# Reshaping a Minibinder on DinB, One Change at a Time

The surface to be covered is a strand edge on the target, flanked by helices on one side and a loop on the other. The strand offers backbone for pairing, with greasy and acidic side chains along it; the helices add an aromatic ring, an asparagine and a mix of charges. The target is damage-inducible protein DinB from Flavobacteriaceae, and the binder is a 79-residue minibinder. Structures and binding effects here are all computed: plausible, but never measured.

Target sequence: MDTLKNLREELTAEYITTQNFLEGFPTNKNDYAPHSKSMKLGSLTNHILDIFGWPYIILNTDFIDLSSDYKPIIGEDKKSLQDKLDSEFNKSITALEEAKEEDLEPQWSIRKDGIKLMEWSKYGAMRQGLNQITHHRAQLGVYFRLLDIPVPGSYGPSADTTTT

Starting binder sequence: SMDLSVVEVDGKFILRMEDPFIMAAGFKSPKALKDFLFYLLEKGIVDKEDVRSLIDSLKDEGRAKELKKELEELVEEYS

The predicted pose of the binder on its target:
């Protein structure tokens, strides 16, 4: 079993689970946050979806350097979020299908205003992305609970999926 | 519009996006840089005129010539 195959399978499983979350994404709640220091629902969701595109970016670059003032493009409704997820996922899965195992070995870095913040192998950078998907989607599940939206299962059933 | 520029450092291309500084990325090949600019065009972050200005700024020699050729193809293909 090769590393690229494992990455594709893991990303695909996360994509399917994330699709299930987007099916429940609420109308006109983008500005909702459970606390003034918490991310807004729309920002949190868009961040999760952006990460699905990270394998493509990591494979296609040697580093990314972002301005402190960088503001990503956001989707605002369920349809645009679903389209964004599909677009980011498809670019990444295609890149992983075309890659070779040695493509995962080079170092890759994220920088801020010219200062290197983190560096990993390209594999390690992709592991960071996959970890962040699970981390932030757990937050999204809490937001759904607070908004009385059914929460899909992740890595097992949820209270909303076990009643069958 | 976006101010795009490219410099070569240690055999790699560094694409910069400014006015003000937005991002930079490093690439090992002209094709990788072309594919990334296509991605940015699709997302509306840059437009064809930004890419044309970049093309005009590149030297017509060495590895910059290869990049220029790739970016000219990008502009012709993107509509």
């Amino acid at each position: 079993m090769d590393t690229l195959k494992n990455l594709r399978e893991e990303l695909t499983a996360e994509y399917i689970t994330t699709q299930n979350f987007l099916e429940g994404f609420p109308t006109n709640k983008n500005d909702y946050a459970p606390h003034s220091k918490s991310m807004k629902l729309g920002s949190l969701t868009n961040h999760i979806l952006d990460i699905f595109g990270w394998p493509y970016i990591i494979l296609n670059t040697d580093f990314i350097d972002l301005s402190s003032d960088y503001k990503p493009i956001i989707g605002e409704d369920k349809k645009s979020l679903q389209d964004k997820l599909d677009s980011e996922f498809n670019k990444s899965i295609t890149a992983l299908e075309e890659a070779k195992e040695e493509d995962l070995e080079p170092q890759w870095s994220i920088r801020k205003d010219g200062i290197k913040l983190m560096e990993w192998s390209k594999y390690g950078a992709m592991r960071q992305g996959l970890n962040q998907i699970t981390h932030h989607r757990a937050q999204l599940g809490v937001y759904f609970r607070l908004l009385d939206i059914p929460v899909p299962g992740s890595y097992g059933p949820s209270a909303d999926t076990t009643t069958t | 519009s976006m101010d795009l520029s490219v410099v070569e450092v240690d055999g790699k291309f560094i694409l910069r996006m400014e006015d003000p500084f937005i991002m930079a990325a490093g690439f090992k090949s002209p094709k990788a840089l072309k594919d990334f600019l296509f991605y940015l065009l699709e997302k509306g972050i840059v437009d064809k005129e930004d890419v044309r200005s970049l093309i005009d700024s590149l030297k017509d020699e060495g590895r910059a010539k290869e990049l220029k050729k790739e970016l000219e193809e990008l502009v012709e293909e993107y509509s």

In the starting model, the binder's third strand pairs with the target's Asp62–Ser67 stretch through the backbones of Ile22, Ala24 and Gly26. Its first helix lies near the target's Tyr56, Asn60, Glu88 and Lys91. This start is the first baseline; a design that beats the baseline replaces it.

## Ile22 to tryptophan, Ala24 to phenylalanine, Glu42 to glutamine

Will tryptophan in place of Ile22, phenylalanine in place of Ala24 and glutamine in place of Glu42 let the binder engage the target more strongly? Ile22 packs against the target's Tyr70 and pairs with Ser67 by backbone; Ala24 pairs with Asp65; Glu42 forms a salt bridge with Lys91.

Prediction: No, far less strongly. The baseline stays. The model finds no trustworthy placement for the new residues. Two much larger side chains and a lost charge may each contribute, but the trio cannot be untangled.

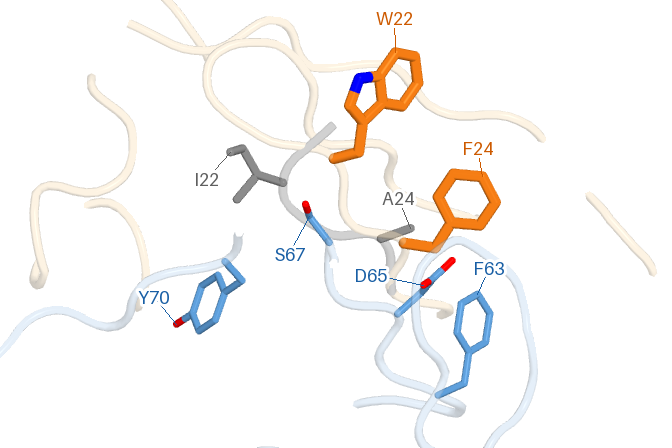
Tryptophan at 22 and phenylalanine at 24, laid onto the earlier design's pose, with old side chains gray, new ones orange and the target's Phe63, Asp65, Ser67 and Tyr70 blue. Throughout, dashed lines are the polar contacts of just the one model drawn; only those that persist from model to model count as bonds in the text.

## Ile22 to threonine

Describe the change in predicted affinity resulting from threonine in place of Ile22, the residue that packs on the target's Tyr70 and pairs with Ser67.

Prediction: Affinity falls steeply, so the baseline is unchanged. The modelled pose is no longer reliable. Threonine is smaller and more polar than isoleucine, which probably makes it a poorer partner for the Tyr70 ring.

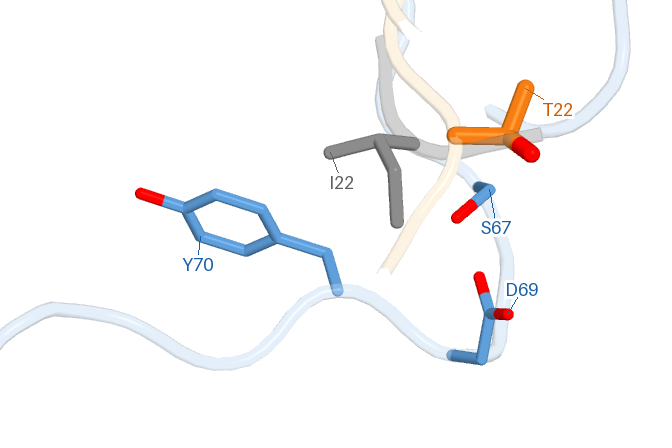
Threonine in place of Ile22, with the target's Ser67, Asp69 and Tyr70.

## Asp35 to asparagine

Does the variant with asparagine in place of Asp35 bind the target less well than the baseline? Asp35 sits on the first helix, where its backbone hydrogen-bonds to the target's Tyr56.

Prediction: No, it binds far better, and it becomes the baseline. The backbone bond to Tyr56 remains, and Asn35 adds a hydrogen bond to the target's Asn60. Swapping a charged group for a neutral, polar one likely suits this uncharged neighbor.

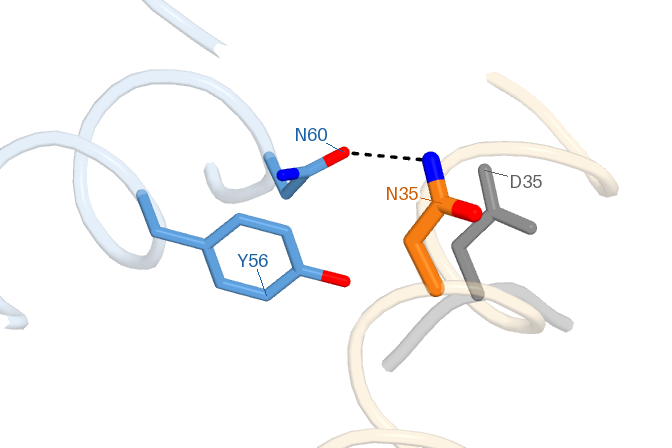
Asparagine in place of Asp35, with the target's Tyr56 and Asn60.

## Ala25 to methionine

Will methionine in place of Ala25 let the binder engage the target more strongly? Ala25, on the third strand, makes only marginal contact with the target's Thr61, Phe63 and Ile64.

Prediction: No, far less strongly; the Asn35 design remains the baseline. No dependable pose emerges. Methionine is much bulkier than alanine, and the likeliest problem is a lack of room beside the target strand.

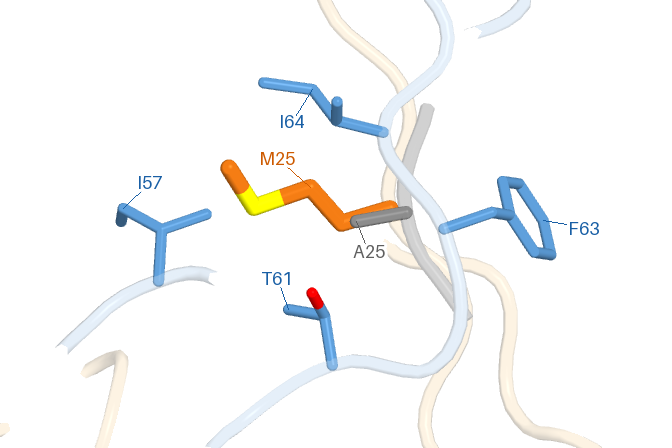
Methionine in place of Ala25, with the target's Ile57, Thr61, Phe63 and Ile64.

## Glu42 to valine

Describe the change in predicted affinity resulting from valine in place of Glu42, whose side chain forms a salt bridge with the target's Lys91.

Prediction: Affinity drops a long way, and the change is not kept. Val42 has no lasting contact with the target. An uncharged side chain cannot pair with Lys91, which plausibly accounts for much of the loss.

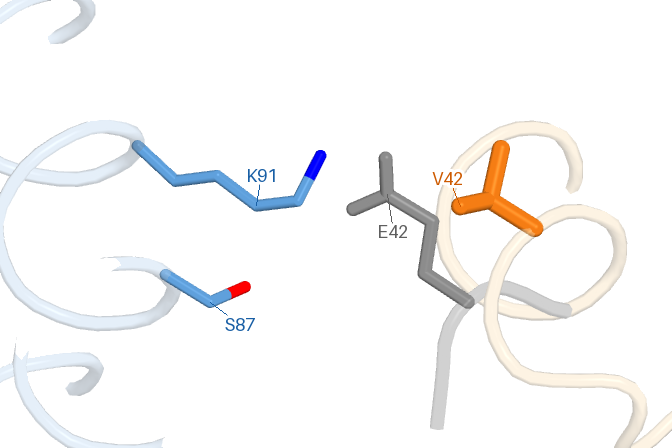
Valine in place of Glu42, with the target's Ser87 and Lys91.

## Phe21 to valine, Phe36 to tyrosine, Phe38 to glycine

Does the variant with valine in place of Phe21, tyrosine in place of Phe36 and glycine in place of Phe38 bind the target less well than the baseline? Phe21 covers the target's Asp65, Leu66 and Ser67, with a backbone hydrogen bond to Ser67. Phe36 packs on Thr61 and Ile64, and Phe38 on Lys91.

Prediction: Yes, much less well. The baseline holds. None of the three new residues is placed with confidence. Two aromatic rings are gone and a third has gained a polar group, so lost greasy contact is a fair suspicion, though not one that can be pinned to a position.

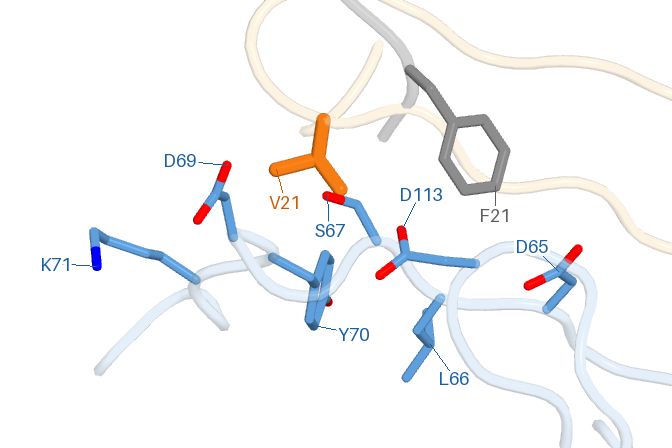
Valine in place of Phe21, laid onto the earlier design's pose, with the target's Asp65, Leu66, Ser67, Asp69, Tyr70, Lys71 and Asp113.

## Ala24 to valine, Phe27 to leucine, Ala32 to leucine

Will valine in place of Ala24, leucine in place of Phe27 and leucine in place of Ala32 let the binder engage the target more strongly? Ala24 pairs with the target's Asp65, Phe27 packs on Asn60 and Thr61, and Ala32 rests on Asn60.

Prediction: No, far less strongly, and the baseline carries on. The pose cannot be relied on. Added bulk at two alanines and a lost ring at Phe27 are all candidates; the combination does not say which matters.

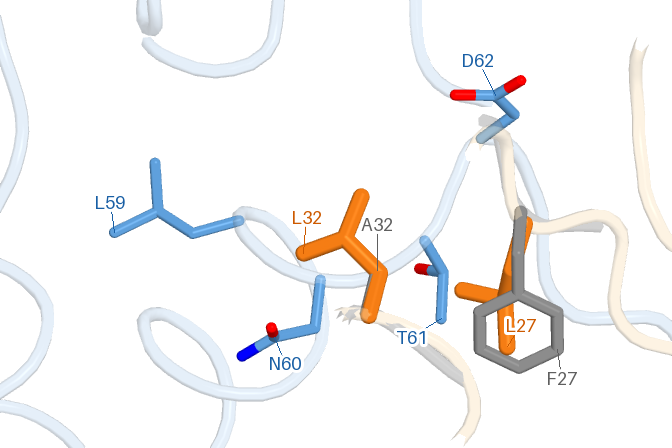
Leucine in place of Phe27 and Ala32, laid onto the earlier design's pose, with the target's Leu59, Asn60, Thr61 and Asp62.

## Lys12 to tyrosine, Phe21 to glutamate, Ala24 to phenylalanine

Describe the change in predicted affinity resulting from tyrosine in place of Lys12, glutamate in place of Phe21 and phenylalanine in place of Ala24. Lys12 forms a salt bridge with the target's Asp62, Phe21 covers Asp65 to Ser67, and Ala24 pairs with Asp65.

Prediction: Affinity falls heavily; the baseline is retained. The new contacts cannot be read with any confidence. Glu21 would bring negative charge near Asp65, while Tyr12 gives up a positive charge near Asp62. Both look unfavorable, but the blame is shared.

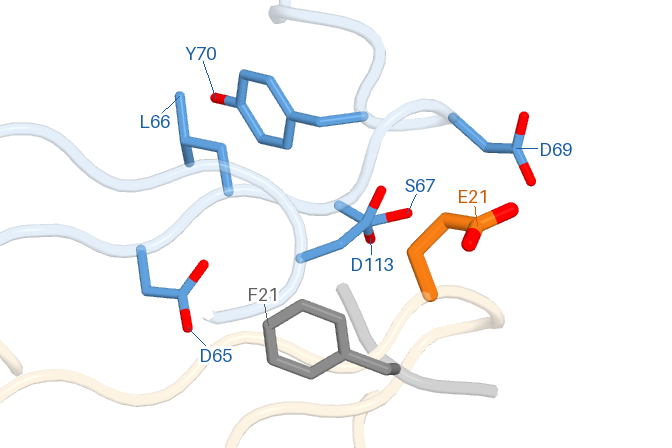
Glutamate in place of Phe21, laid onto the earlier design's pose, with the target's Asp65, Leu66, Ser67, Asp69, Tyr70 and Asp113.

## Lys28 to arginine, Tyr39 to isoleucine

Does the variant with arginine in place of Lys28 and isoleucine in place of Tyr39 bind the target less well than the baseline? Lys28 forms a salt bridge with the target's Asp62. Tyr39 packs on Tyr56, Ile57 and Glu88, and hydrogen-bonds to Glu88.

Prediction: Yes, far less well, so neither change is adopted. The model offers no firm pose. Arginine keeps the positive charge, whereas isoleucine loses both ring and hydroxyl; the second change is the more likely culprit, though neither is tested alone.

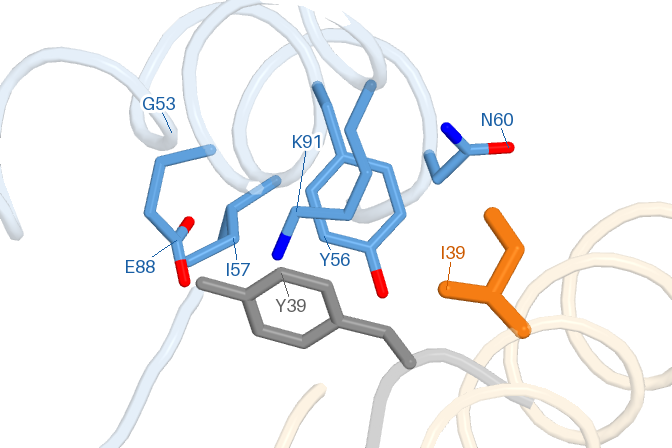
Isoleucine in place of Tyr39, with the target's Gly53, Tyr56, Ile57, Asn60, Glu88 and Lys91.

## Ile22 to valine

Will valine in place of Ile22 let the binder engage the target more strongly? Ile22 still packs on the target's Tyr70 and pairs with Ser67.

Prediction: No, far less strongly, and Ile22 stays in the baseline. Val22 keeps the backbone pairing but loses the Tyr70 contact, while Lys12 newly packs on Asp62. Valine is slightly shorter than isoleucine, perhaps too short to cover the ring.

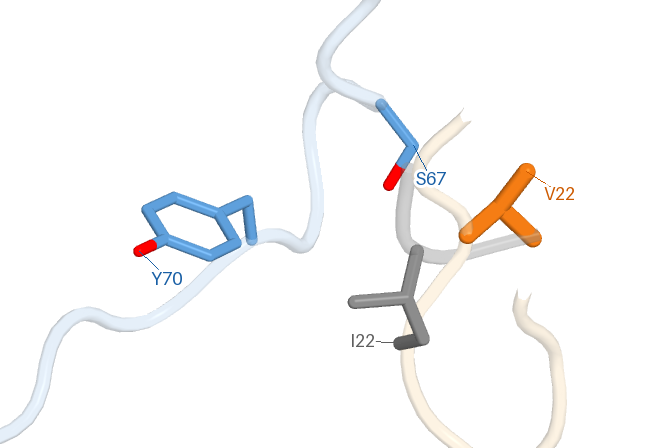
Valine in place of Ile22, with the target's Ser67 and Tyr70.

## Phe36 to valine

Describe the change in predicted affinity resulting from valine in place of Phe36, which packs on the target's Thr61 and Ile64 from the first helix.

Prediction: Affinity falls plainly, and the baseline does not move. Val36 only grazes Tyr56, Ile57, Asn60 and Thr61, though Lys12 gains packing on Asp62. The smaller side chain probably leaves part of this greasy patch uncovered.

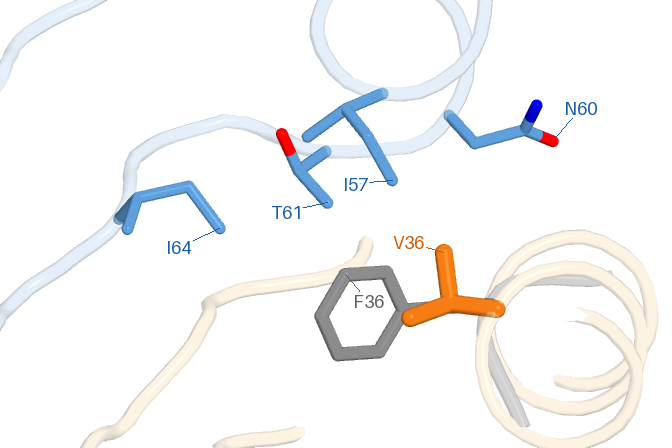
Valine in place of Phe36, with the target's Ile57, Asn60, Thr61 and Ile64.

## Asp3 to histidine, Ala32 to lysine

Does the variant with histidine in place of Asp3 and lysine in place of Ala32 bind the target less well than the baseline? Asp3 has no steady contact with the target; Ala32 packs on Asn60.

Prediction: No, it binds better, and both changes enter the baseline. His3 still makes no steady contact. Lys32 keeps the Asn60 packing but sits near the target's Lys122, a like charge that should not help. The contacts do not explain the gain.

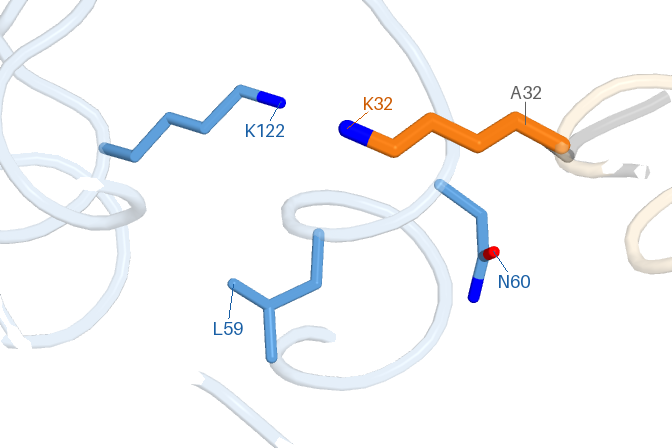
Lysine in place of Ala32, with the target's Leu59, Asn60 and Lys122.

## Asp19 to serine, Ala24 to threonine

Will serine in place of Asp19 and threonine in place of Ala24 let the binder engage the target more strongly? Asp19 lies in a loop without steady target contact; Ala24 pairs with Asp65.

Prediction: No, far less strongly; the baseline is kept. Thr24 retains the backbone pairing, but Phe21 loses its packing on Asp65 and Leu66. Met23 trades Tyr70 for Ile64, and small packing gains at Lys12 and Tyr39 do not compensate. Threonine's extra bulk may disturb its neighbors, but this pair leaves that open.

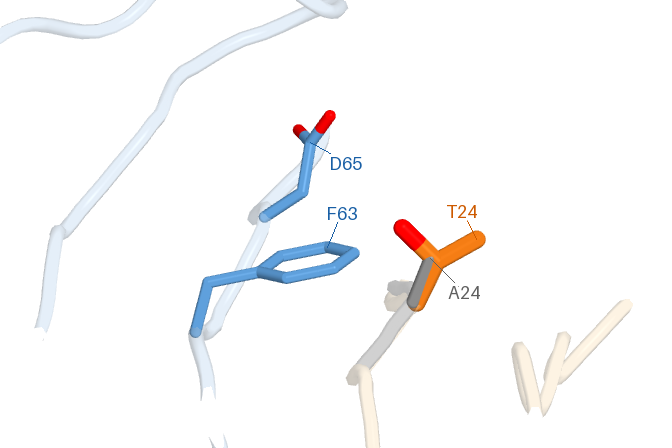
Threonine in place of Ala24, in the design that also changes Asp19, with the target's Phe63 and Asp65.

## Ala24 to threonine

Describe the change in predicted affinity resulting from threonine in place of Ala24 alone, with the backbone pairing to the target's Asp65 at stake.

Prediction: Affinity again falls sharply, and Ala24 remains in the baseline. The pairing survives, yet Phe21 shifts from Asp65 and Leu66 to Tyr70 and loses its backbone bond to Ser67. So threonine is enough by itself to cause a large loss, probably through its added size.

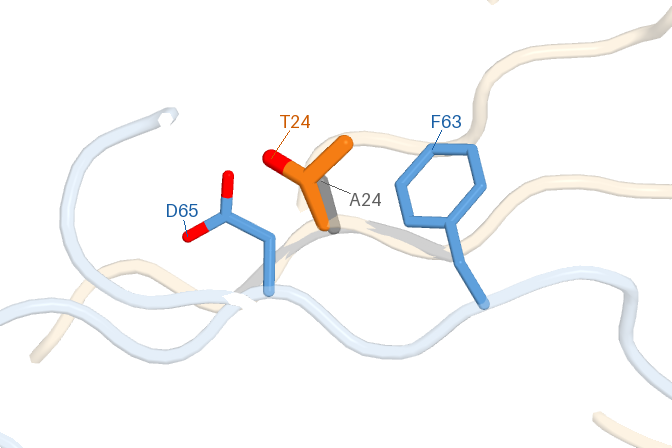
Threonine in place of Ala24 as a single change, with the target's Phe63 and Asp65.

## Phe21 to asparagine, Asn35 to tyrosine, Tyr39 to phenylalanine

Does the variant with asparagine in place of Phe21, tyrosine in place of Asn35 and phenylalanine in place of Tyr39 bind the target less well than the baseline? Phe21 covers Asp65 to Ser67, Asn35 hydrogen-bonds to Asn60, and Tyr39 to Glu88.

Prediction: Yes, far less well, and the baseline stands. No convincing pose is found. The set removes a ring at 21, the small amide at 35 and a hydroxyl at 39; any of these could hurt.

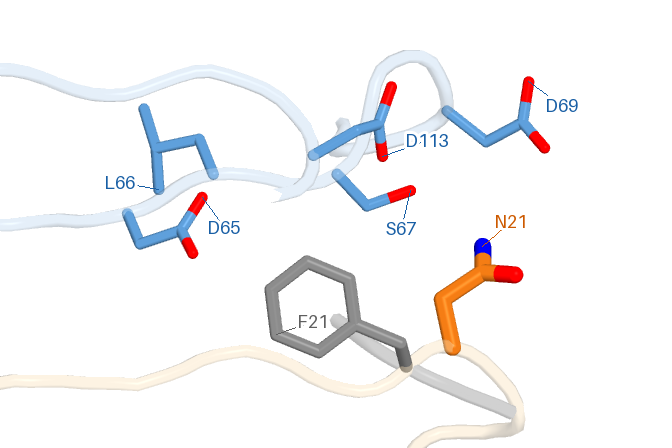
Asparagine in place of Phe21, laid onto the earlier design's pose, with the target's Asp65, Leu66, Ser67, Asp69 and Asp113.

## Ala25 to glutamate, Phe27 to tyrosine, Phe36 to methionine

Will glutamate in place of Ala25, tyrosine in place of Phe27 and methionine in place of Phe36 let the binder engage the target more strongly? Ala25 lightly meets the target strand, Phe27 packs on Asn60 and Thr61, and Phe36 on Thr61 and Ile64.

Prediction: No, far less strongly, leaving the baseline as it was. The predicted placement is untrustworthy. A charged, larger residue beside Phe63 and Ile64 seems a poor match, but the other two changes may share the cost.

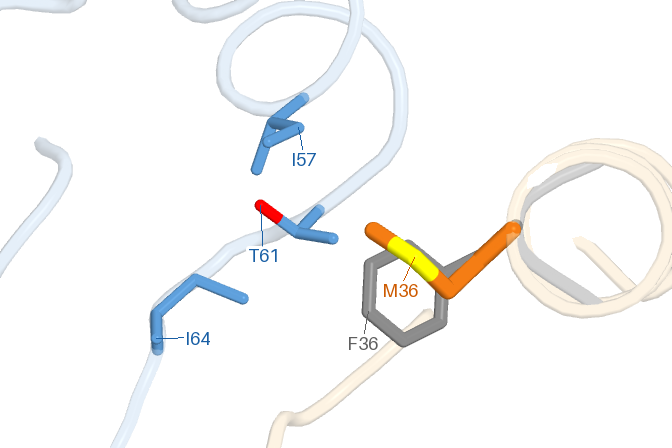
Methionine in place of Phe36, laid onto the earlier design's pose, with the target's Ile57, Thr61 and Ile64.

## Met23 to leucine, Glu42 to aspartate, Ile45 to methionine

Describe the change in predicted affinity resulting from leucine in place of Met23, aspartate in place of Glu42 and methionine in place of Ile45. Met23 packs on the target's Leu66 and Tyr70, Glu42 forms a salt bridge with Lys91, and Ile45 packs on Ile73.

Prediction: Affinity rises, and all three changes join the baseline. Leu23 keeps Leu66 but gives up Tyr70, which Met45 now reaches along with Ile73. Asp42 keeps the salt bridge and also packs on Lys91. Retained charge and greasy contact fit the gain, which belongs to the set.

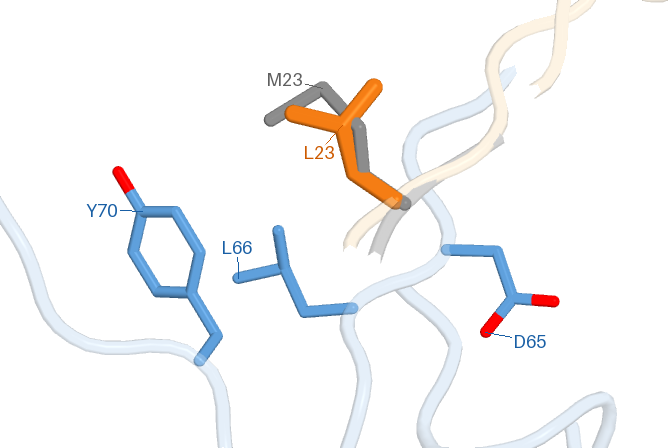
Leucine in place of Met23, with the target's Asp65, Leu66 and Tyr70.

## The best design and what this target wants

The last baseline is the best design overall, with a predicted affinity far above the start's. It carries His3, Leu23, Lys32, Asn35, Asp42 and Met45.

Final binder sequence: SMHLSVVEVDGKFILRMEDPFILAAGFKSPKKLKNFLFYLLDKGMVDKEDVRSLIDSLKDEGRAKELKKELEELVEEYS

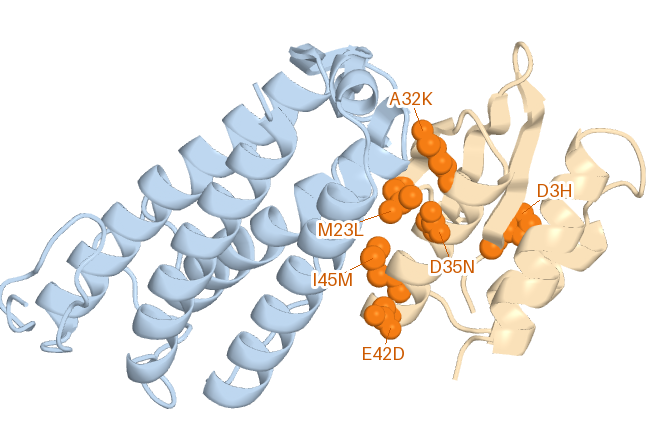
The whole final complex, with the target pale blue, the binder pale orange, and the side chains that differ from the start shown as orange spheres.

The predictions favor a binder strand that pairs with the target's Asp62–Ser67 edge and keeps its side chains the right size. Position 22 wants isoleucine: valine and threonine each fail alone. Position 24 wants alanine, since threonine fails even with the pairing intact, and position 25 also favors alanine over methionine.

On the helix, position 35 wants asparagine, facing Asn60. Position 36 wants phenylalanine over Thr61 and Ile64; valine is worse alone, and tyrosine and methionine appear only in failed combinations. Position 42 wants an acid for Lys91: valine fails alone, glutamine fails in company, and aspartate succeeds in company.

Phe21, Phe27 and Tyr39 are best left aromatic, with tyrosine at 39 for Glu88, but this advice is softer because their replacements were only tried in groups. The benefits of Lys32, Leu23 and Met45 are likewise shared with other changes. What to avoid is clearer: extra bulk at the strand's alanines, trimming Ile22 or Phe36, and losing the negative charge opposite Lys91.